The target was a LysR-family helix-turn-helix regulatory protein from Sporolactobacillus, possibly a single domain of it: MTIDQLETFLAVVNNKGFRHASRKLFLTQPTVTTRIQMLERELNATLFIRSRRHFSLSNQGAVLLPYAQTILLLYHQAKEELRNA

The starting binder was a 125-residue nanobody: QVQLQESGGGLVQAGGSLRLSCAASGRTLLIVATGWFRQAPGKEREFVAAISFNALIIKYVDSVKGRFTISRDNSKNTVYLEMNSLKPEDTAVYYCGAILDVYSNLRRPSEYDYWGQGTQVTVSS

Structure prediction before any mutation:
């Protein structure tokens, strides 16, 4: 599980889809898809529900979301404290 | 797309207690952290306390440590500030704010994306 994978997960949630997330992150859509698939494989989870017309966060995705946010907050705080040390 | 409503302010004598509430509505899944700030007349908005969505990160300004407790009830999308041992210098309008960006400093008011309308707390001597 990597910071890039968690950032990509949040971008997909916040932007309601893989295409919008790829534009926000300046990545290709296949790259975003691969990062999510790798995260799902490691966690043995399905994080999004995707059909022809619908995109939503799965129950497992909803469980992960606050942890992803907190990990990234702490990561940012650590970098700030190191810069000011 | 997030709305915040404070409640629970009022007039209380020094040494008393109040509990403030910050109810969130709208796209509350986007909220990374909620903070309480206060502003006395003629002064800048001051950080009081903040809590992350899962309560694993909690911060206080030094002047309220041991007296104030921040908490949350996710079933109600509500963050609370329990204020005990209140002092006249705690008198202010209290605002809750929400952060949506994980690359944020919880103590800085400029990092908050949404704000409530504020609730007055007045502590008499």
């Amino acid at each position: 599980m990597t910071i890039d994978q968690l950032e990509t997960f949040l971008a997909v949630v916040n932007n309601k889809g893989f295409r919008h997330a790829s534009r926000k992150l300046f990545l290709t859509q296949p790259t975003v898809t691969t990062r999510i698939q790798m995260l799902e494989r490691e966690l043995n989870a399905t994080l999004f529900i995707r059909s022809r017309r619908h995109f939503s966060l799965s129950n497992q995705g909803a469980v992960l979301l606050p942890y992803a946010q907190t990990i990234l907050l702490l990561y940012h705080q650590a970098k700030e404290e190191l810069r000011n040390a | 797309q997030v709305q915040l409503q404070e409640s629970g302010g009022g007039l209380v004598q020094a040494g008393g207690s109040l509990r403030l509430s910050c109810a969130a509505s709208g796209r509350t899944l986007l909220i990374v952290a909620t903070g309480w700030f206060r502003q006395a007349p003629g002064k800048e908005r001051e950080f009081v306390a903040a809590i992350s969505f899962n309560a694993l990160i909690i911060k206080y300004v030094d002047s309220v440590k041991g007296r104030f407790t921040i908490s949350r009830d996710n079933s109600k999308n509500t963050v609370y500030l329990e204020m005990n041992s209140l002092k006249p210098e705690d008198t202010a309008v209290y605002y809750c704010g929400a952060i949506l960006d994980v690359y944020s400093n919880l103590r800085r008011p400029s990092e908050y994306d949404y704000w409530g309308q504020g609730t007055q707390v007045t502590v008499s001597s």

The site was mostly helical. The nanobody's CDR1 lay against target Asn14, Lys16, Leu65, Gln69 and Leu73, CDR2 followed the target from Pro66 to Gln77, and CDR3 reached target Glu7, Leu10, Gln69, Leu72 and His76. Numbering is sequential along each chain, with no antibody scheme applied. All structures and binding effects here were computed, not measured.

The first design put phenylalanine in place of Leu106 in CDR3, and the prediction was favorable. The leucine had only grazed target Leu73, whereas the larger ring packed against it, probably burying more nonpolar surface. Binder Phe53 also gained contact with target Gln69 and Leu73, while binder Ile57 traded target Thr70 and Leu74 for Gln77. This became the current lead.

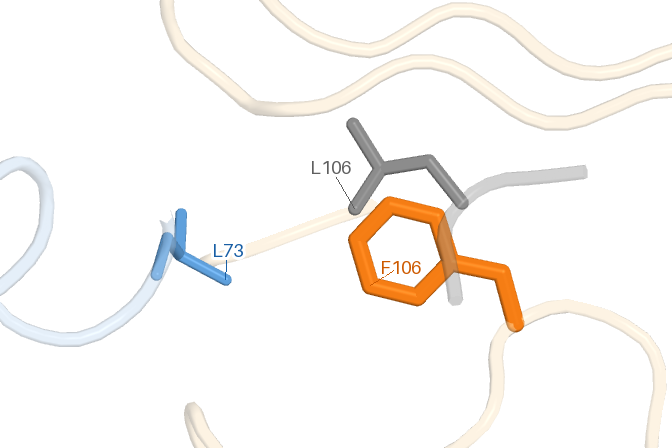
Phenylalanine (orange) in place of Leu106 (gray), with target Leu73 (blue). The close-ups each come from a single predicted structure, whose polar contacts are dashed; the text counts only contacts that most of the models share.

With leucine in place of Val32 in CDR1, estimated affinity was lower than the current lead's. Valine had rested on target Gln69 and Leu73, but leucine kept only Gln69. Hydrogen bonds to target Gln69, His76 and Gln77 disappeared elsewhere, despite new contacts that included a salt bridge. The longer side chain may have nudged the binder out of position.

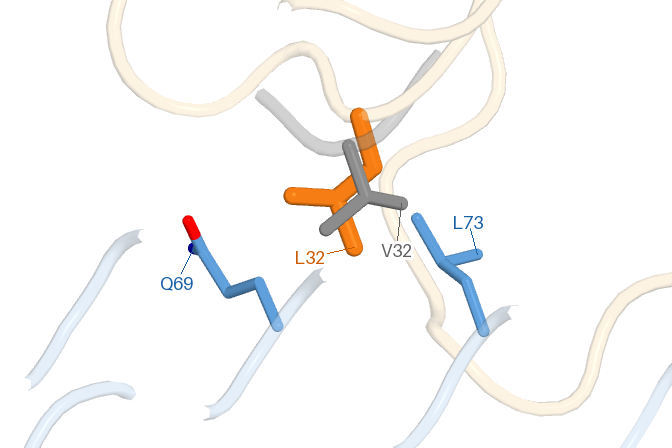
Leucine in place of Val32, with target Gln69 and Leu73.

With threonine in place of Ser104 in CDR3, predicted affinity went down. Serine had just brushed target His76, and threonine made a backbone hydrogen bond to it. However, binder Tyr103 lost its own backbone bond to that histidine and binder Lys59 lost its bond to target Gln77, apparently a poor trade.

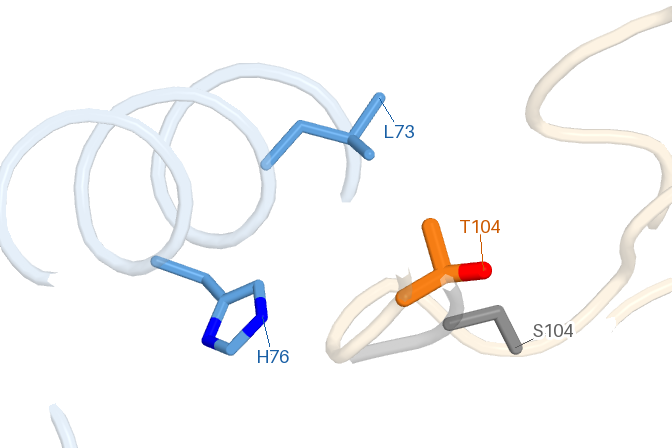
Threonine in place of Ser104, with target Leu73 and His76.

Tyrosine in place of Leu30 in CDR1 was predicted to make binding much weaker. Leucine had sat lightly against target Val13, Asn14, Leu65 and Gln69, while tyrosine pressed on Val13. A bulky ring with a polar tip may have suited that space poorly, even though it made a firmer contact.

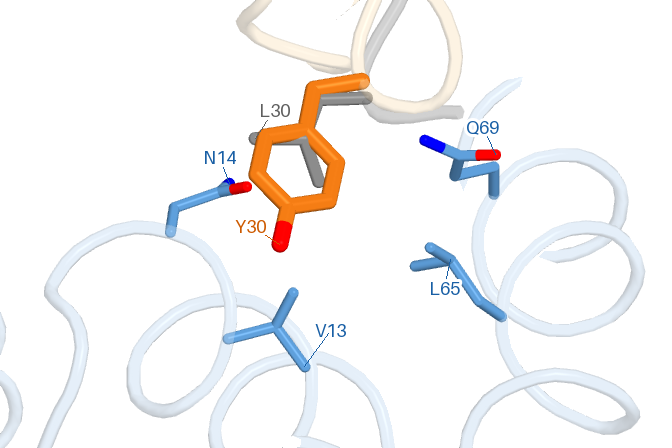
Tyrosine in place of Leu30, with target Val13, Asn14, Leu65 and Gln69.

Proline in place of Phe106 was about neutral for modelled binding. The ring's packing against target Leu73 vanished, as did the hydrogen bond from binder Lys59 to target Gln77. The contacts did not explain why this cost so little. Phenylalanine stayed.

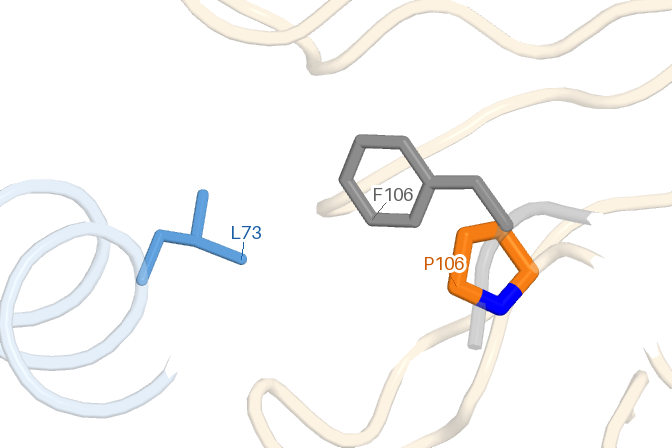
Proline in place of Phe106, with target Leu73.

Glutamate in place of Leu29 in CDR1 made the binder stickier in the prediction, and the mutation was kept. The backbone hydrogen bond to target Gln69 survived, and glutamate added packing against target Leu65. Its methylene groups could plausibly lie on that leucine while leaving the charged end in water.

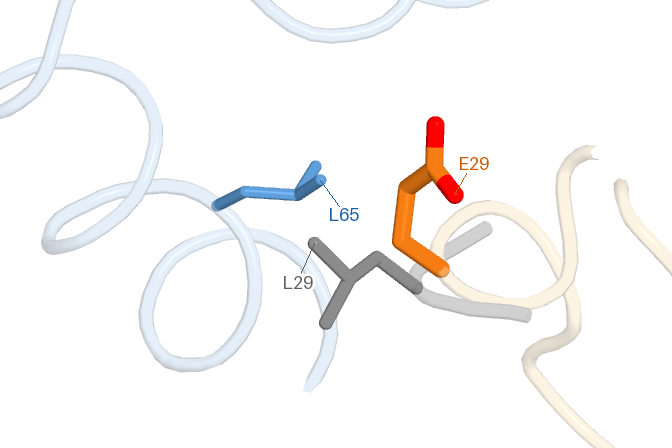
Glutamate in place of Leu29, with target Leu65.

For alanine in place of Leu100 in CDR3, the computed effect was unfavorable. Both residues only skimmed target Asn14, so the contacts offered no explanation. Leucine may have helped support the binder's own loops.

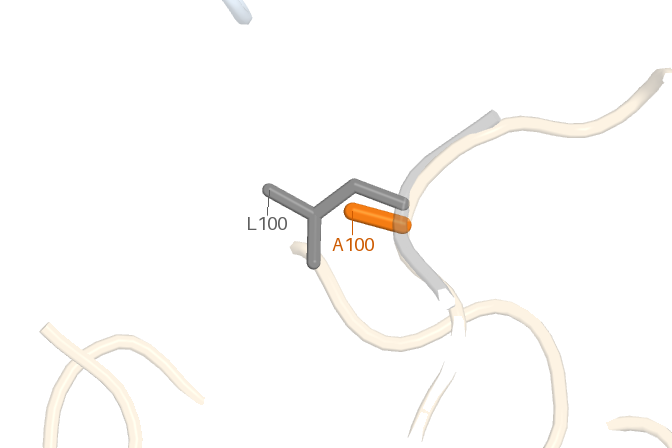
Alanine in place of Leu100, with no target residue near enough to draw.

The design with arginine in place of Lys59 in CDR2 had an estimated affinity close to the current lead's. A faint contact with target Gln77 gave way to a salt bridge with target Glu81. Surface salt bridges often gain little because both charges must shed water, which may have applied here. Lysine stayed.

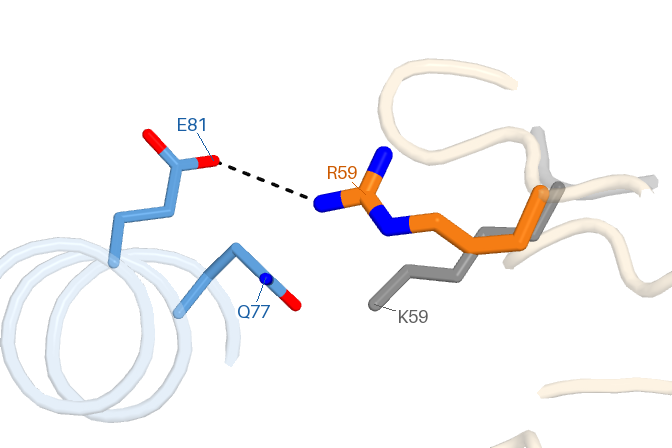
Arginine in place of Lys59, with target Gln77 and Glu81.

With arginine in place of Tyr103 in CDR3, predicted affinity held roughly steady. Tyrosine had packed against target Glu7, Tyr75 and His76, with a hydrogen bond to Glu7 and a backbone one to His76. Arginine kept only the His76 packing. New contacts from binder Phe53, Ile57 and Val102 may have compensated, but the mutation was not retained.

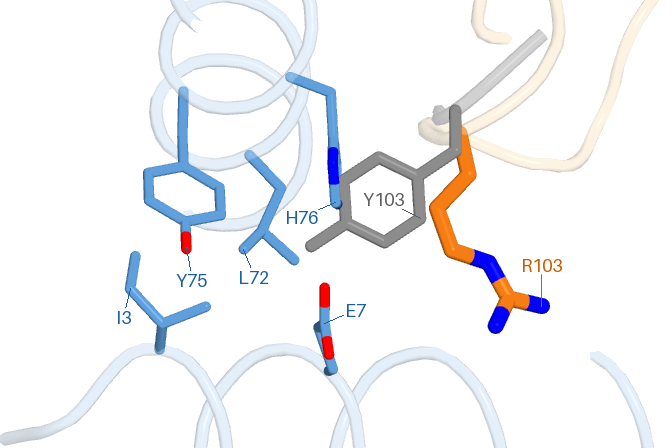
Arginine in place of Tyr103, with target Ile3, Glu7, Leu72, Tyr75 and His76.

Asparagine in place of Leu30 was expected to weaken binding greatly. It made the same light contacts with target Val13, Asn14 and Gln69, but binder Arg27 stopped packing against target Lys16, and binder Glu29 against target Leu65. A polar amide here may have unsettled the surrounding loop.

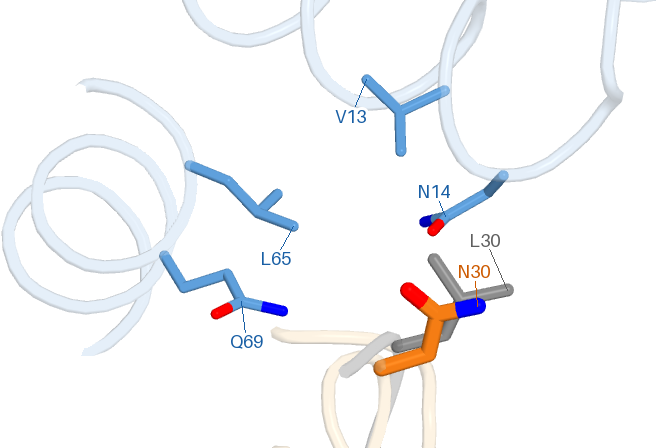
Asparagine in place of Leu30, with target Val13, Asn14, Leu65 and Gln69.

Tryptophan in place of Phe53 in CDR2 was strongly unfavorable for predicted binding. Phenylalanine had spanned target Pro66, Gln69 and Leu73 along one helix face. Tryptophan kept Pro66 and hydrogen-bonded to target Thr70 but gave up the rest, suggesting that the lost packing was worth more than the new bond.

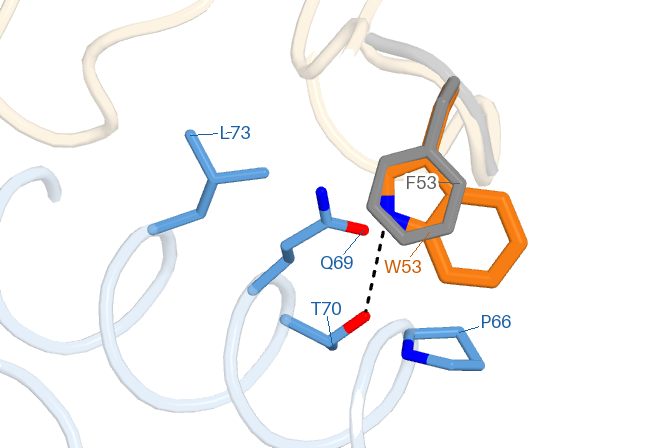
Tryptophan in place of Phe53, with target Pro66, Gln69, Thr70 and Leu73.

Tryptophan in place of Tyr103 left the modelled binder about as sticky as before. It reproduced tyrosine's packing against target Glu7, Tyr75 and His76, along with the hydrogen bonds, as was reasonable for another aromatic hydrogen-bond donor. The current lead kept tyrosine.

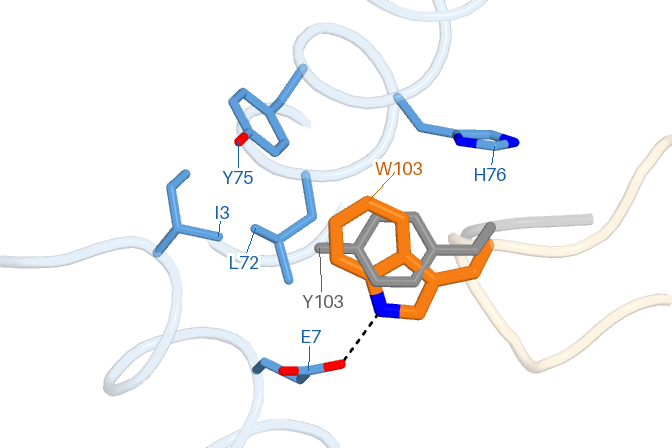
Tryptophan in place of Tyr103, with target Ile3, Glu7, Leu72, Tyr75 and His76.

Aspartate in place of Asn54 in CDR2 had essentially no predicted effect and was set aside. Both residues hydrogen-bonded to target Thr70. They are similar in shape and can each accept a bond from a hydroxyl, which probably made them interchangeable.

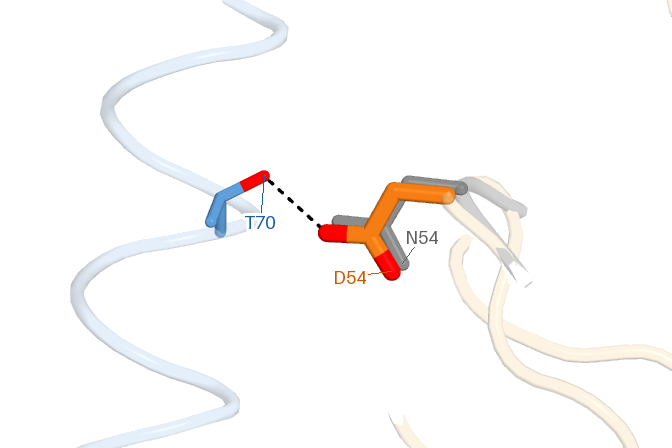
Aspartate in place of Asn54, with target Thr70.

With glutamine in place of Leu30, estimated affinity fell far below the current lead's. Like asparagine, it still grazed target Val13, Asn14 and Gln69, while binder Arg27 and Glu29 lost their packing against target Lys16 and Leu65. The same result from amides of different lengths pointed to polarity as the likely problem.

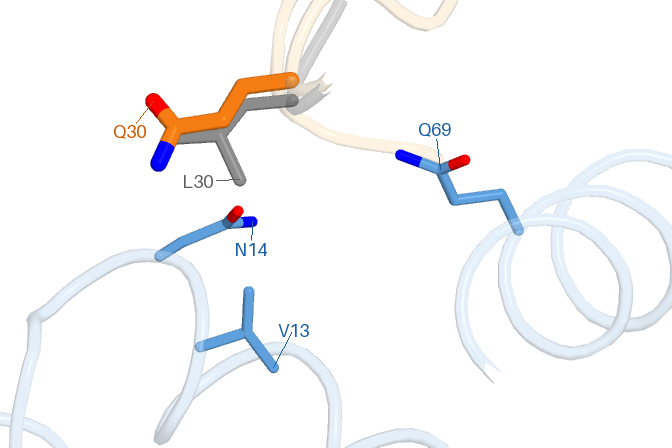
Glutamine in place of Leu30, with target Val13, Asn14 and Gln69.

With isoleucine in place of Leu30, predicted affinity went up, and this design became the current lead. Contact with target Val13, Asn14 and Gln69 remained light, but binder Arg27 gained a hydrogen bond to the backbone of target Asn14. Isoleucine is similarly hydrophobic but branches nearer the backbone, so it may have positioned the loop better.

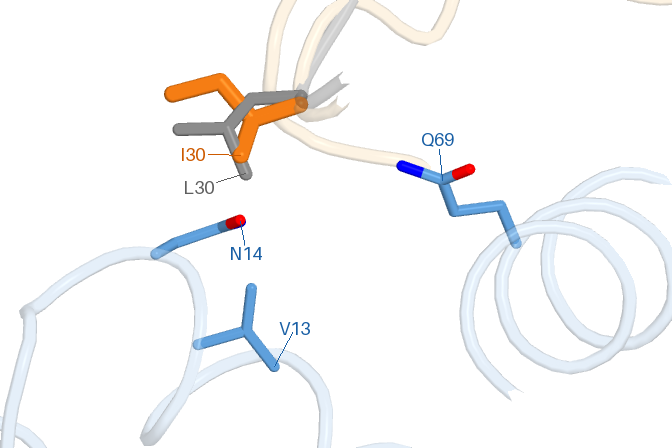
Isoleucine in place of Leu30, with target Val13, Asn14 and Gln69.

Proline in place of Asn105 in CDR3 was computed to make binding weaker. Asparagine had made no consistent contact, and proline only brushed target Gln77. Binder Arg27 lost its new hydrogen bond, and binder Tyr103 lost its backbone bond to target His76, perhaps because proline's rigid ring reshaped the loop.

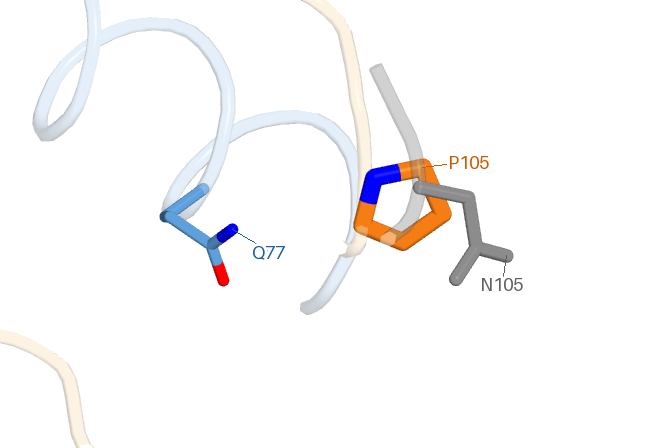
Proline in place of Asn105, with target Gln77.

Aspartate in place of Asn54, now tried alongside Ile30, was again about neutral for predicted binding. The hydrogen bond to target Thr70 persisted, and binder Phe53 added packing against that threonine without clear benefit. Asparagine stayed.

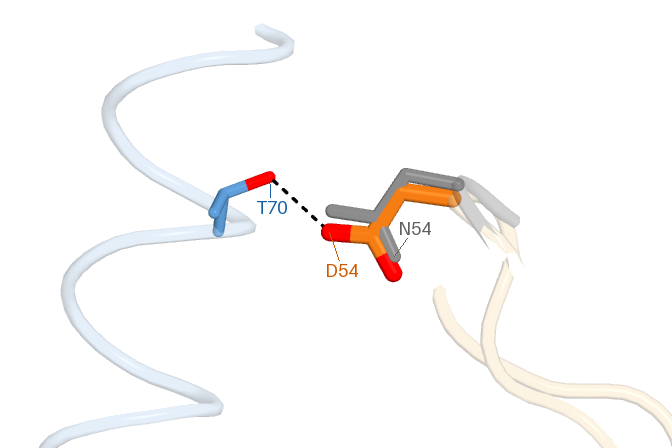
Aspartate in place of Asn54, shown with target Thr70.

The best design overall carried glutamate in place of Leu29, isoleucine in place of Leu30 and phenylalanine in place of Leu106. It was predicted to bind far better than the start, with a confidently modelled interface: QVQLQESGGGLVQAGGSLRLSCAASGRTEIIVATGWFRQAPGKEREFVAAISFNALIIKYVDSVKGRFTISRDNSKNTVYLEMNSLKPEDTAVYYCGAILDVYSNFRRPSEYDYWGQGTQVTVSS

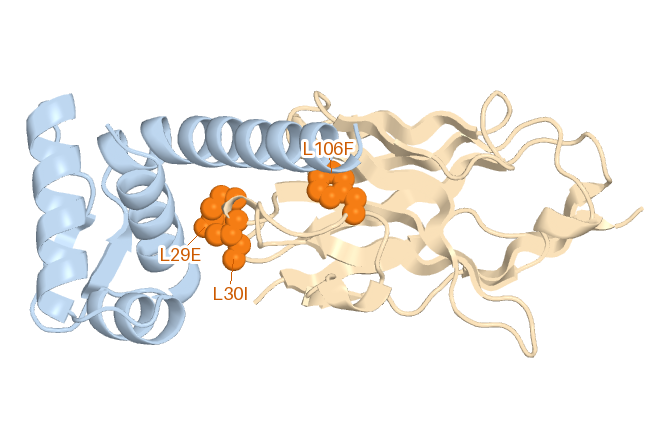
The final complex, with the target in pale blue, the binder in pale orange and the changed side chains as orange spheres.

For this target, the predictions favored nonpolar coverage of the helix face around Gln69 and Leu73, supplied by binder Val32, Phe53, Ile57, Val102 and Phe106. Size seemed to matter, since leucine at 32 and especially tryptophan at 53 fared worse. At 106, phenylalanine beat leucine, although proline did about as well without the contact.

In CDR1, the predictions favored glutamate at 29 and a branched aliphatic residue at 30, preferably isoleucine. Despite that position's light contacts, amides and tyrosine there were among the clearest things to avoid. In CDR3, they favored keeping Leu100, Ser104 and Asn105 over alanine, threonine and proline, respectively.

The binder's polar contacts at Asn54, Lys59 and Tyr103 were more forgiving. The predictions tolerated aspartate at 54, arginine at 59 and tryptophan or arginine at 103, but rewarded none of them.